The target is a cupin from Rhodoblastus sphagnicola.

Target sequence: MGSAADRIKDIGPQPQSFDIERATKENSNYRSVAWSGRYLQVTLMSIPVGGDIGLEAHPETDQFLRLDAGSGRVQMGAGKDQLTFEKDVSDGWCVLVPAGTWHNITNTGATPMQVYTIYAPAHHAPDKVQATAAGAEADKDDEPAAWSVQPKHAPDQHG

Starting minibinder: DEELVKILFKASEDFLKKNGIKLKVTFSLEEEKDEDGDLETYVVMKLFDENGKILRKIRHRVNKSPGNGDLLIRVAKNVIAYIAAQQ

All structures and effects described here come from computation, not from experiment.

The first trial is Arg74Pro, in the binder's second helix, and predicted recognition of the target is poorer than in the starting design, which remains the reference (the best design so far). Arg74 forms a salt bridge with target Asp88 and packs against target Thr108, although it also sits near the like charge of target Arg73. Proline makes no lasting contact. It also lacks the backbone NH that a helix needs, so local strain may add to the cost.

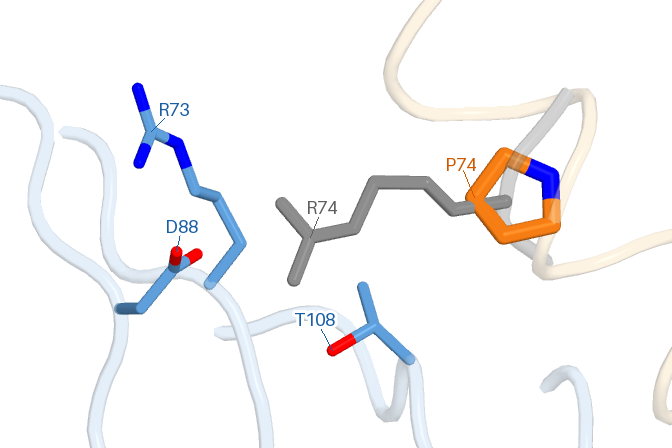
Arg74Pro beside target Arg73, Asp88 and Thr108, with the old side chain in gray, the new one in orange and target residues in blue. Dashes in these pictures mark polar contacts in a single prediction; a bond that most other predictions lack is treated as absent in the text.

Next is Tyr82Arg, further along that helix, and the predicted verdict is strongly destabilizing for binding. Tyr82 lies against target Val49, an aromatic ring on a nonpolar side chain. A flexible, charged arginine is probably a poor substitute, but the variant cannot be placed reliably on the target, so its contacts are unknown.

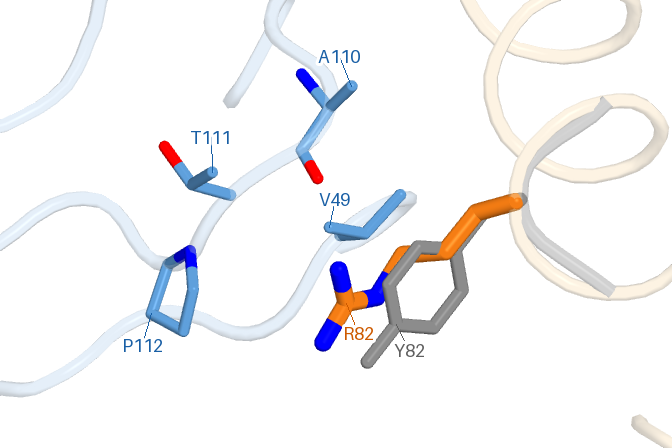
Tyr82Arg, with the variant laid onto the earlier design's pose, near target Val49, Ala110, Thr111 and Pro112.

Within the binder's second helix, Leu71Phe leaves predicted affinity essentially unaltered. Leucine rests on target Arg73 and Thr106, and the larger ring extends that contact to Gln75 and Thr108. Elsewhere, the salt bridge between binder Arg59 and target Glu137 disappears. Gains and losses may cancel, and the reference keeps leucine.

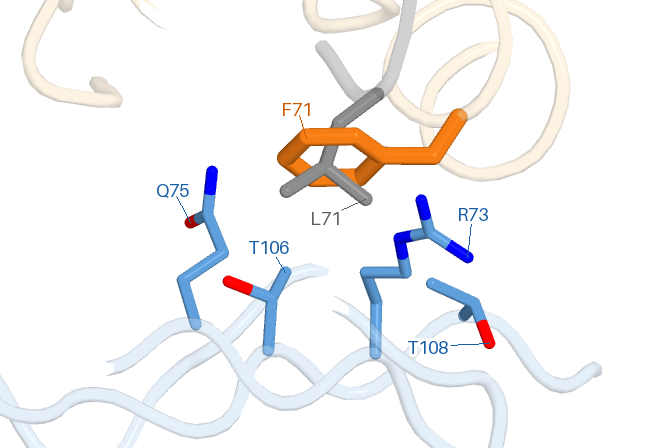
Leu71Phe with target Arg73, Gln75, Thr106 and Thr108.

In the Val75Met variant, one helical turn along, recognition is predicted to be poorer than in the reference. Both side chains sit on target Gly50. With methionine, some neighboring packing is gained, but binder His60 leaves target Gly51, binder Arg74 leaves target Thr108, and the Arg59 salt bridge is lost. Glycine lets a partner approach closely, so compact valine may simply fit better than a long side chain.

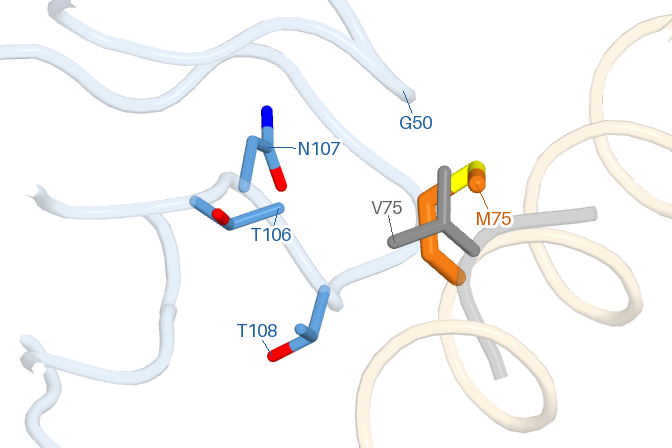
Val75Met with target Gly50, Thr106, Asn107 and Thr108.

For Arg74His, the computed verdict is neutral for binding, and arginine stays. Histidine gives up the salt bridge to target Asp88 but escapes the repulsion from target Arg73, keeps the packing on target Thr108 and hydrogen-bonds to that residue's backbone. The salt bridge therefore looks replaceable, which suggests that proline's trouble lies more in lost packing or a disturbed helix.

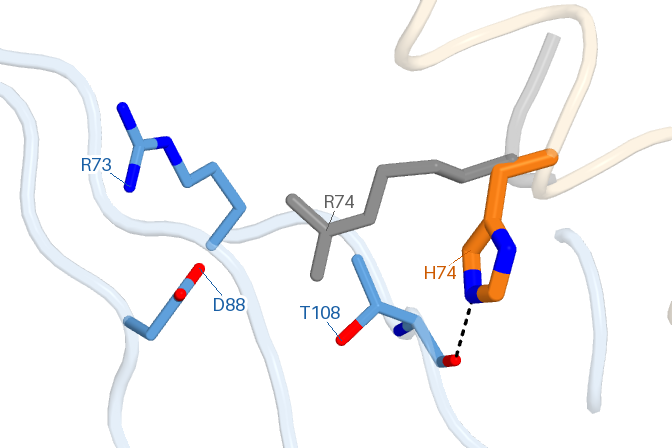
Arg74His with target Arg73, Asp88 and Thr108.

Asn63Thr, in the loop after the binder's third strand, increases predicted affinity and becomes the new reference. Asparagine packs against target Leu83, whereas threonine only grazes target Leu55, Lys80, Asp81 and Leu83. Nearby, binder Ser65 trades its hydrogen bond to target Gln75 for packing on Leu83. These contacts do not clearly explain the gain, though a branched side chain might help settle the loop.

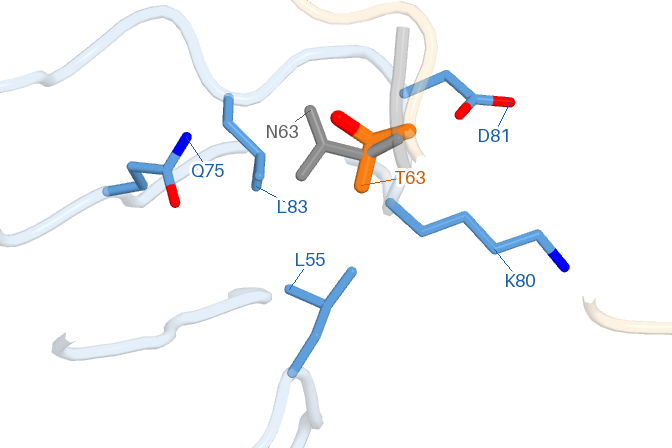
Asn63Thr with target Leu55, Gln75, Lys80, Asp81 and Leu83.

With Arg56Tyr added in the third strand, predicted recognition improves over the reference, so this change is carried forward along with Thr63. Arginine hydrogen-bonds to the backbone of target Val49. Tyrosine keeps that bond and also packs against the valine, plausibly because it offers a broad nonpolar face as well as a polar group. Further away, binder His60 gains contact with target Thr106, and binder Thr63 now hydrogen-bonds to target Asp81 and the backbone of target Lys80.

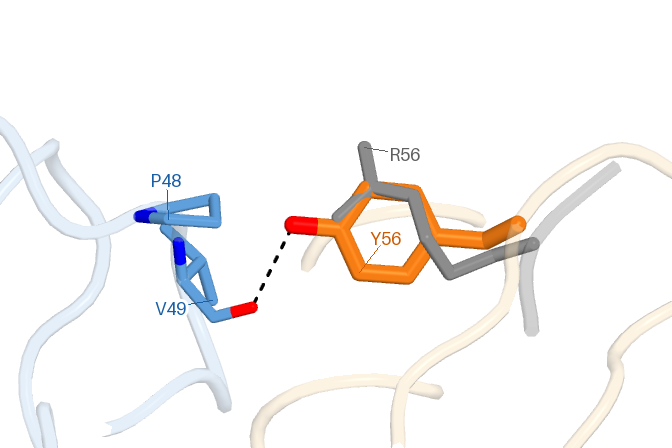
Arg56Tyr with target Pro48 and Val49.

Thr63His comes out as neutral for predicted binding, so threonine is retained. Histidine keeps the contact with target Leu55 and replaces threonine's hydrogen bonds with packing on target Lys80 and Leu83. Binder Ser65 meanwhile bonds to the backbone of target Asp81 and Gln82. The loop seems to have more than one workable way of holding on.

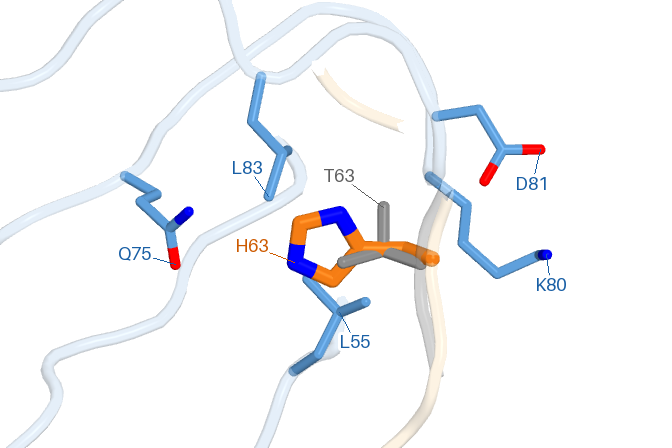
Thr63His with target Leu55, Gln75, Lys80, Asp81 and Leu83.

In the binder's third strand, Arg61Gly decreases predicted affinity. In the current reference, Arg61 hydrogen-bonds to the backbone of target Leu55 and lies against Leu55 and Trp102. Glycine only brushes target Asp52. The bond from binder His60 to target Gly50 also goes, as do the hydrogen bonds of binder Thr63. Losing the long side chain is a likely cause, and glycine may loosen the strand too.

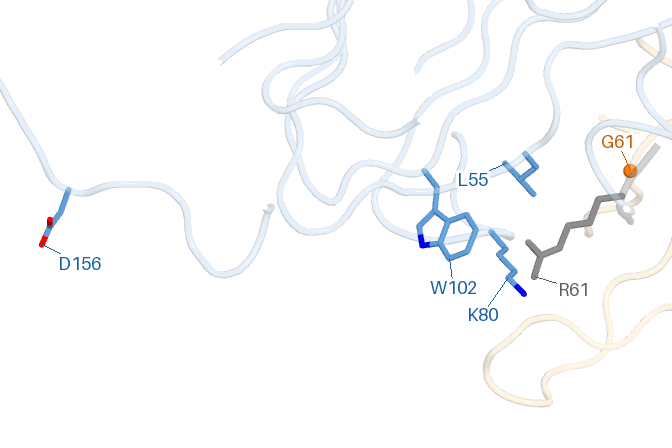
Arg61Gly with target Leu55, Lys80, Trp102 and Asp156.

The Arg61Thr variant is also predicted to recognize the target less well than the reference. Threonine hydrogen-bonds to target Asp52 and still touches Leu55, but it reaches neither Trp102 nor the Leu55 backbone, and the same bonds from binder His60 and Thr63 are lost. Since threonine suits strands well, the shared problem at this position is more likely a lack of reach than flexibility alone.

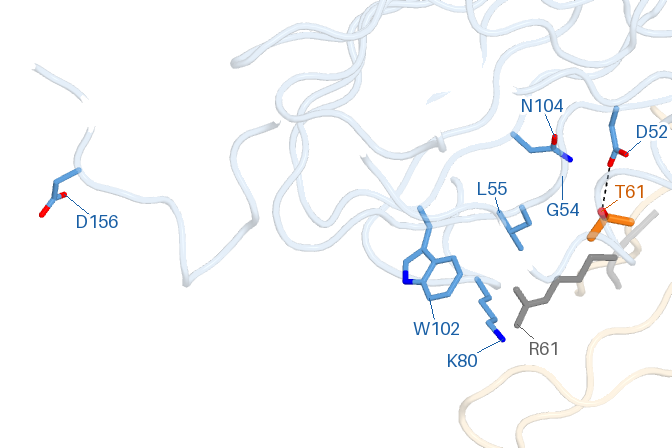
Arg61Thr with target Asp52, Gly54, Leu55, Lys80, Trp102, Asn104 and Asp156.

For Asp34Gly, in the first strand, the predicted effect on binding is neutral, and the change is not kept. Asp34 has only marginal contact with target Asp156 in the reference, and glycine has no steady partner. Binder Asp38 picks up a salt bridge with target Lys80, while binder Arg61 and Thr63 lose their hydrogen bonds. Evidently those bonds can be traded for other contacts, so their loss alone need not explain a poorer result.

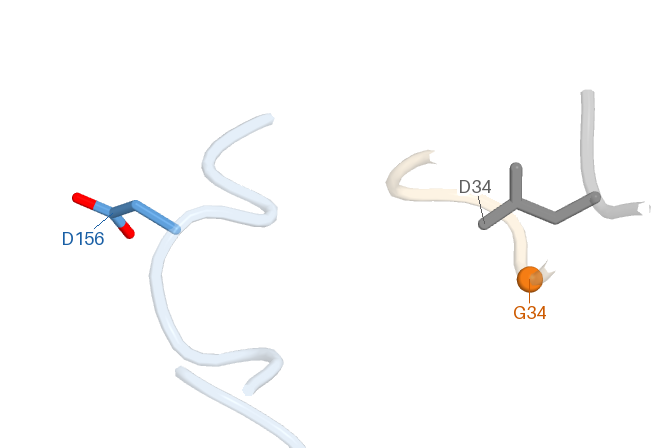
Asp34Gly with target Asp156.

Within the second strand, Glu40His makes little difference to predicted affinity, and the reference stands. Glu40 sits near the like charge of target Asp156. Histidine removes that pairing but finds no stable contact of its own, which suggests the repulsion is mild.

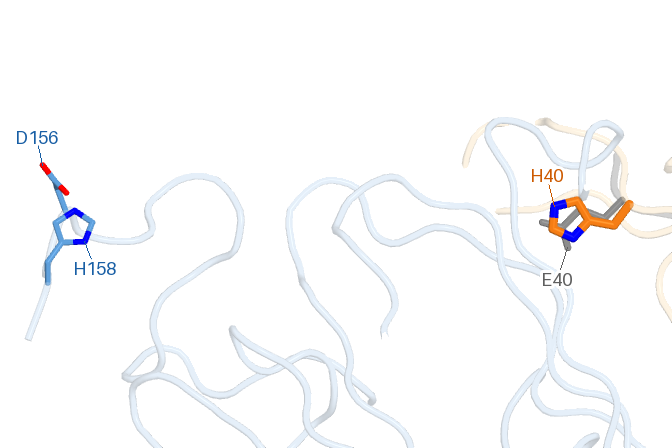
Glu40His with target Asp156 and His158.

In the His60Tyr variant, predicted recognition is far poorer than in the reference. From the third strand, His60 hydrogen-bonds to target Asp52 and the backbone of target Gly50, while packing against Asp52 and Thr106. Tyrosine holds on to Gly50 only, and binder Arg61 and Thr63 lose their hydrogen bonds as well. The compact imidazole, with a nitrogen on either side of the ring, appears to bridge this polar site in a way the longer phenol cannot.

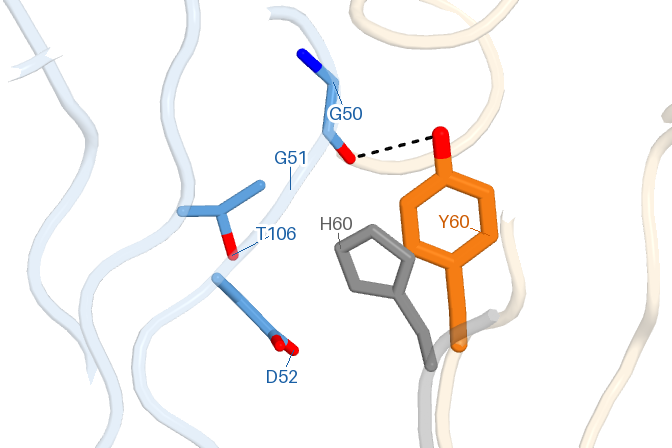
His60Tyr with target Gly50, Gly51, Asp52 and Thr106.

Lys18Glu, in the first helix, is computed to be neutral for binding and is not adopted. Neither residue makes steady contact with the target, which fits with a charge reversal going unnoticed.

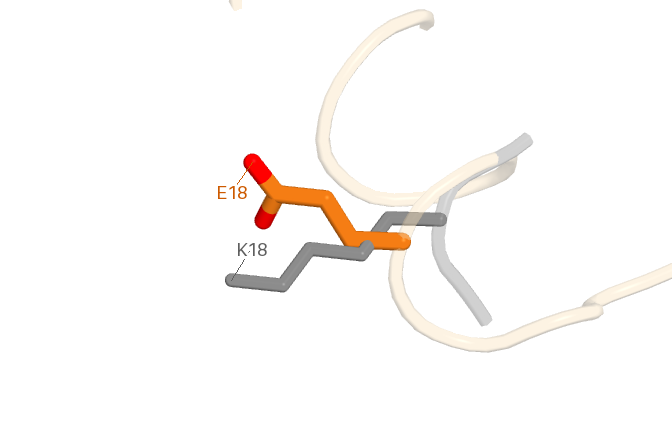
Lys18Glu, with no target residue close enough to be drawn.

In the loop after the binder's first strand, Glu35Asp leaves predicted affinity about where it is, so glutamate stays. The side chain gets shorter but keeps its charge, and neither version engages the target persistently.

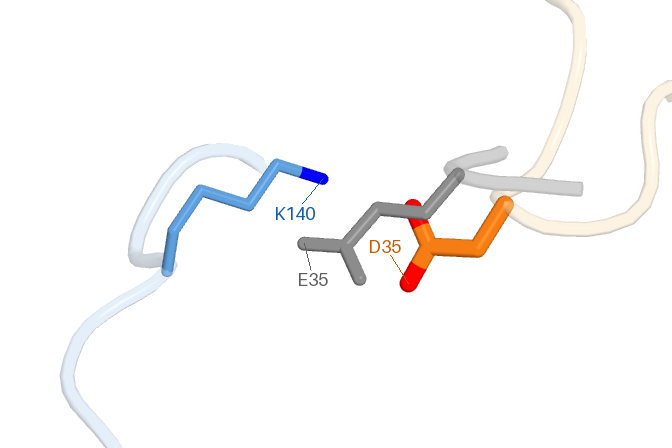
Glu35Asp with target Lys140.

In the Thr63Asp variant, recognition is predicted to fall far below that of the reference. Aspartate forms a salt bridge with target Lys80 but loses threonine's hydrogen bonds and its packing on target Leu55. The rest of the loop suffers too: binder Lys64 loses its backbone bond to target Asp81, and binder Ser65 lets go of target Leu83. Because asparagine, threonine and histidine all fare better, the likely problem is a negative charge close to Asp81 and the leucines.

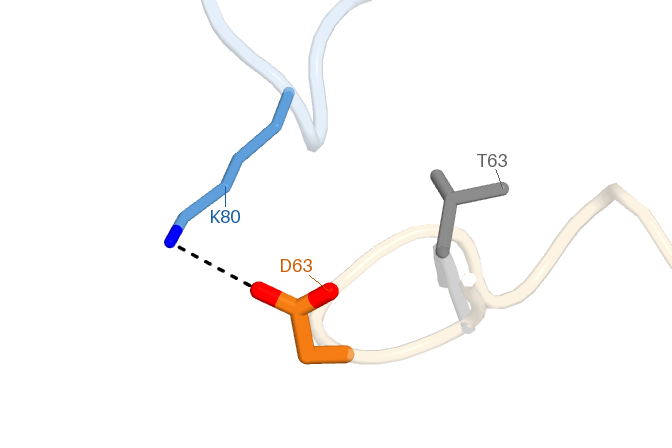
Thr63Asp, with the old binder laid onto the new pose, near target Lys80.

The best design overall combines Asn63Thr and Arg56Tyr. It is predicted to bind far better than the starting design, and its interface is modelled with confidence.

Final sequence: DEELVKILFKASEDFLKKNGIKLKVTFSLEEEKDEDGDLETYVVMKLFDENGKILYKIRHRVTKSPGNGDLLIRVAKNVIAYIAAQQ

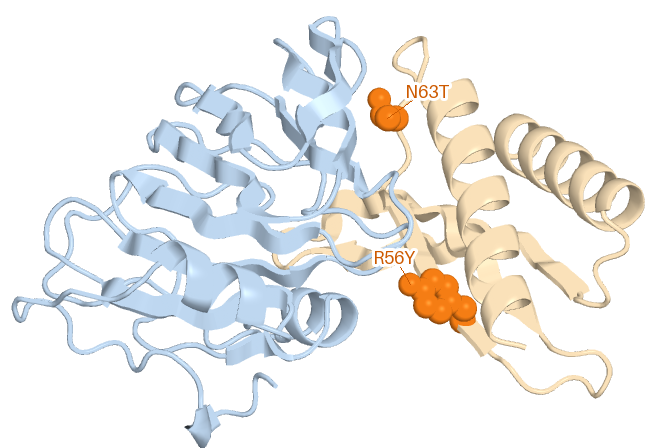
The whole final complex, with the target in pale blue, the binder in pale orange and the side chains that differ from the start as orange spheres.

For this target, the predictions favor a binder whose third strand and second helix together cover the target loop from Val49 to Asp52. They favor tyrosines at binder positions 56 and 82 against target Val49, a compact valine at 75 over Gly50, and histidine at 60 to link Gly50 with Asp52. Position 61 does best with the reach of arginine toward target Leu55 and Trp102, and position 63 with an uncharged threonine or histidine beside target Lys80 and Asp81. There is more freedom at binder position 71 (leucine or phenylalanine) and 74 (arginine or histidine), while the changes tried at 18, 34, 35 and 40 matter little.

The predictions argue against arginine in place of Tyr82, extra length at 60 or 75, short side chains at 61, proline at 74 and aspartate at 63. Overall, they favor close packing and well-placed hydrogen bonds over a salt bridge gained at the expense of neighboring contacts.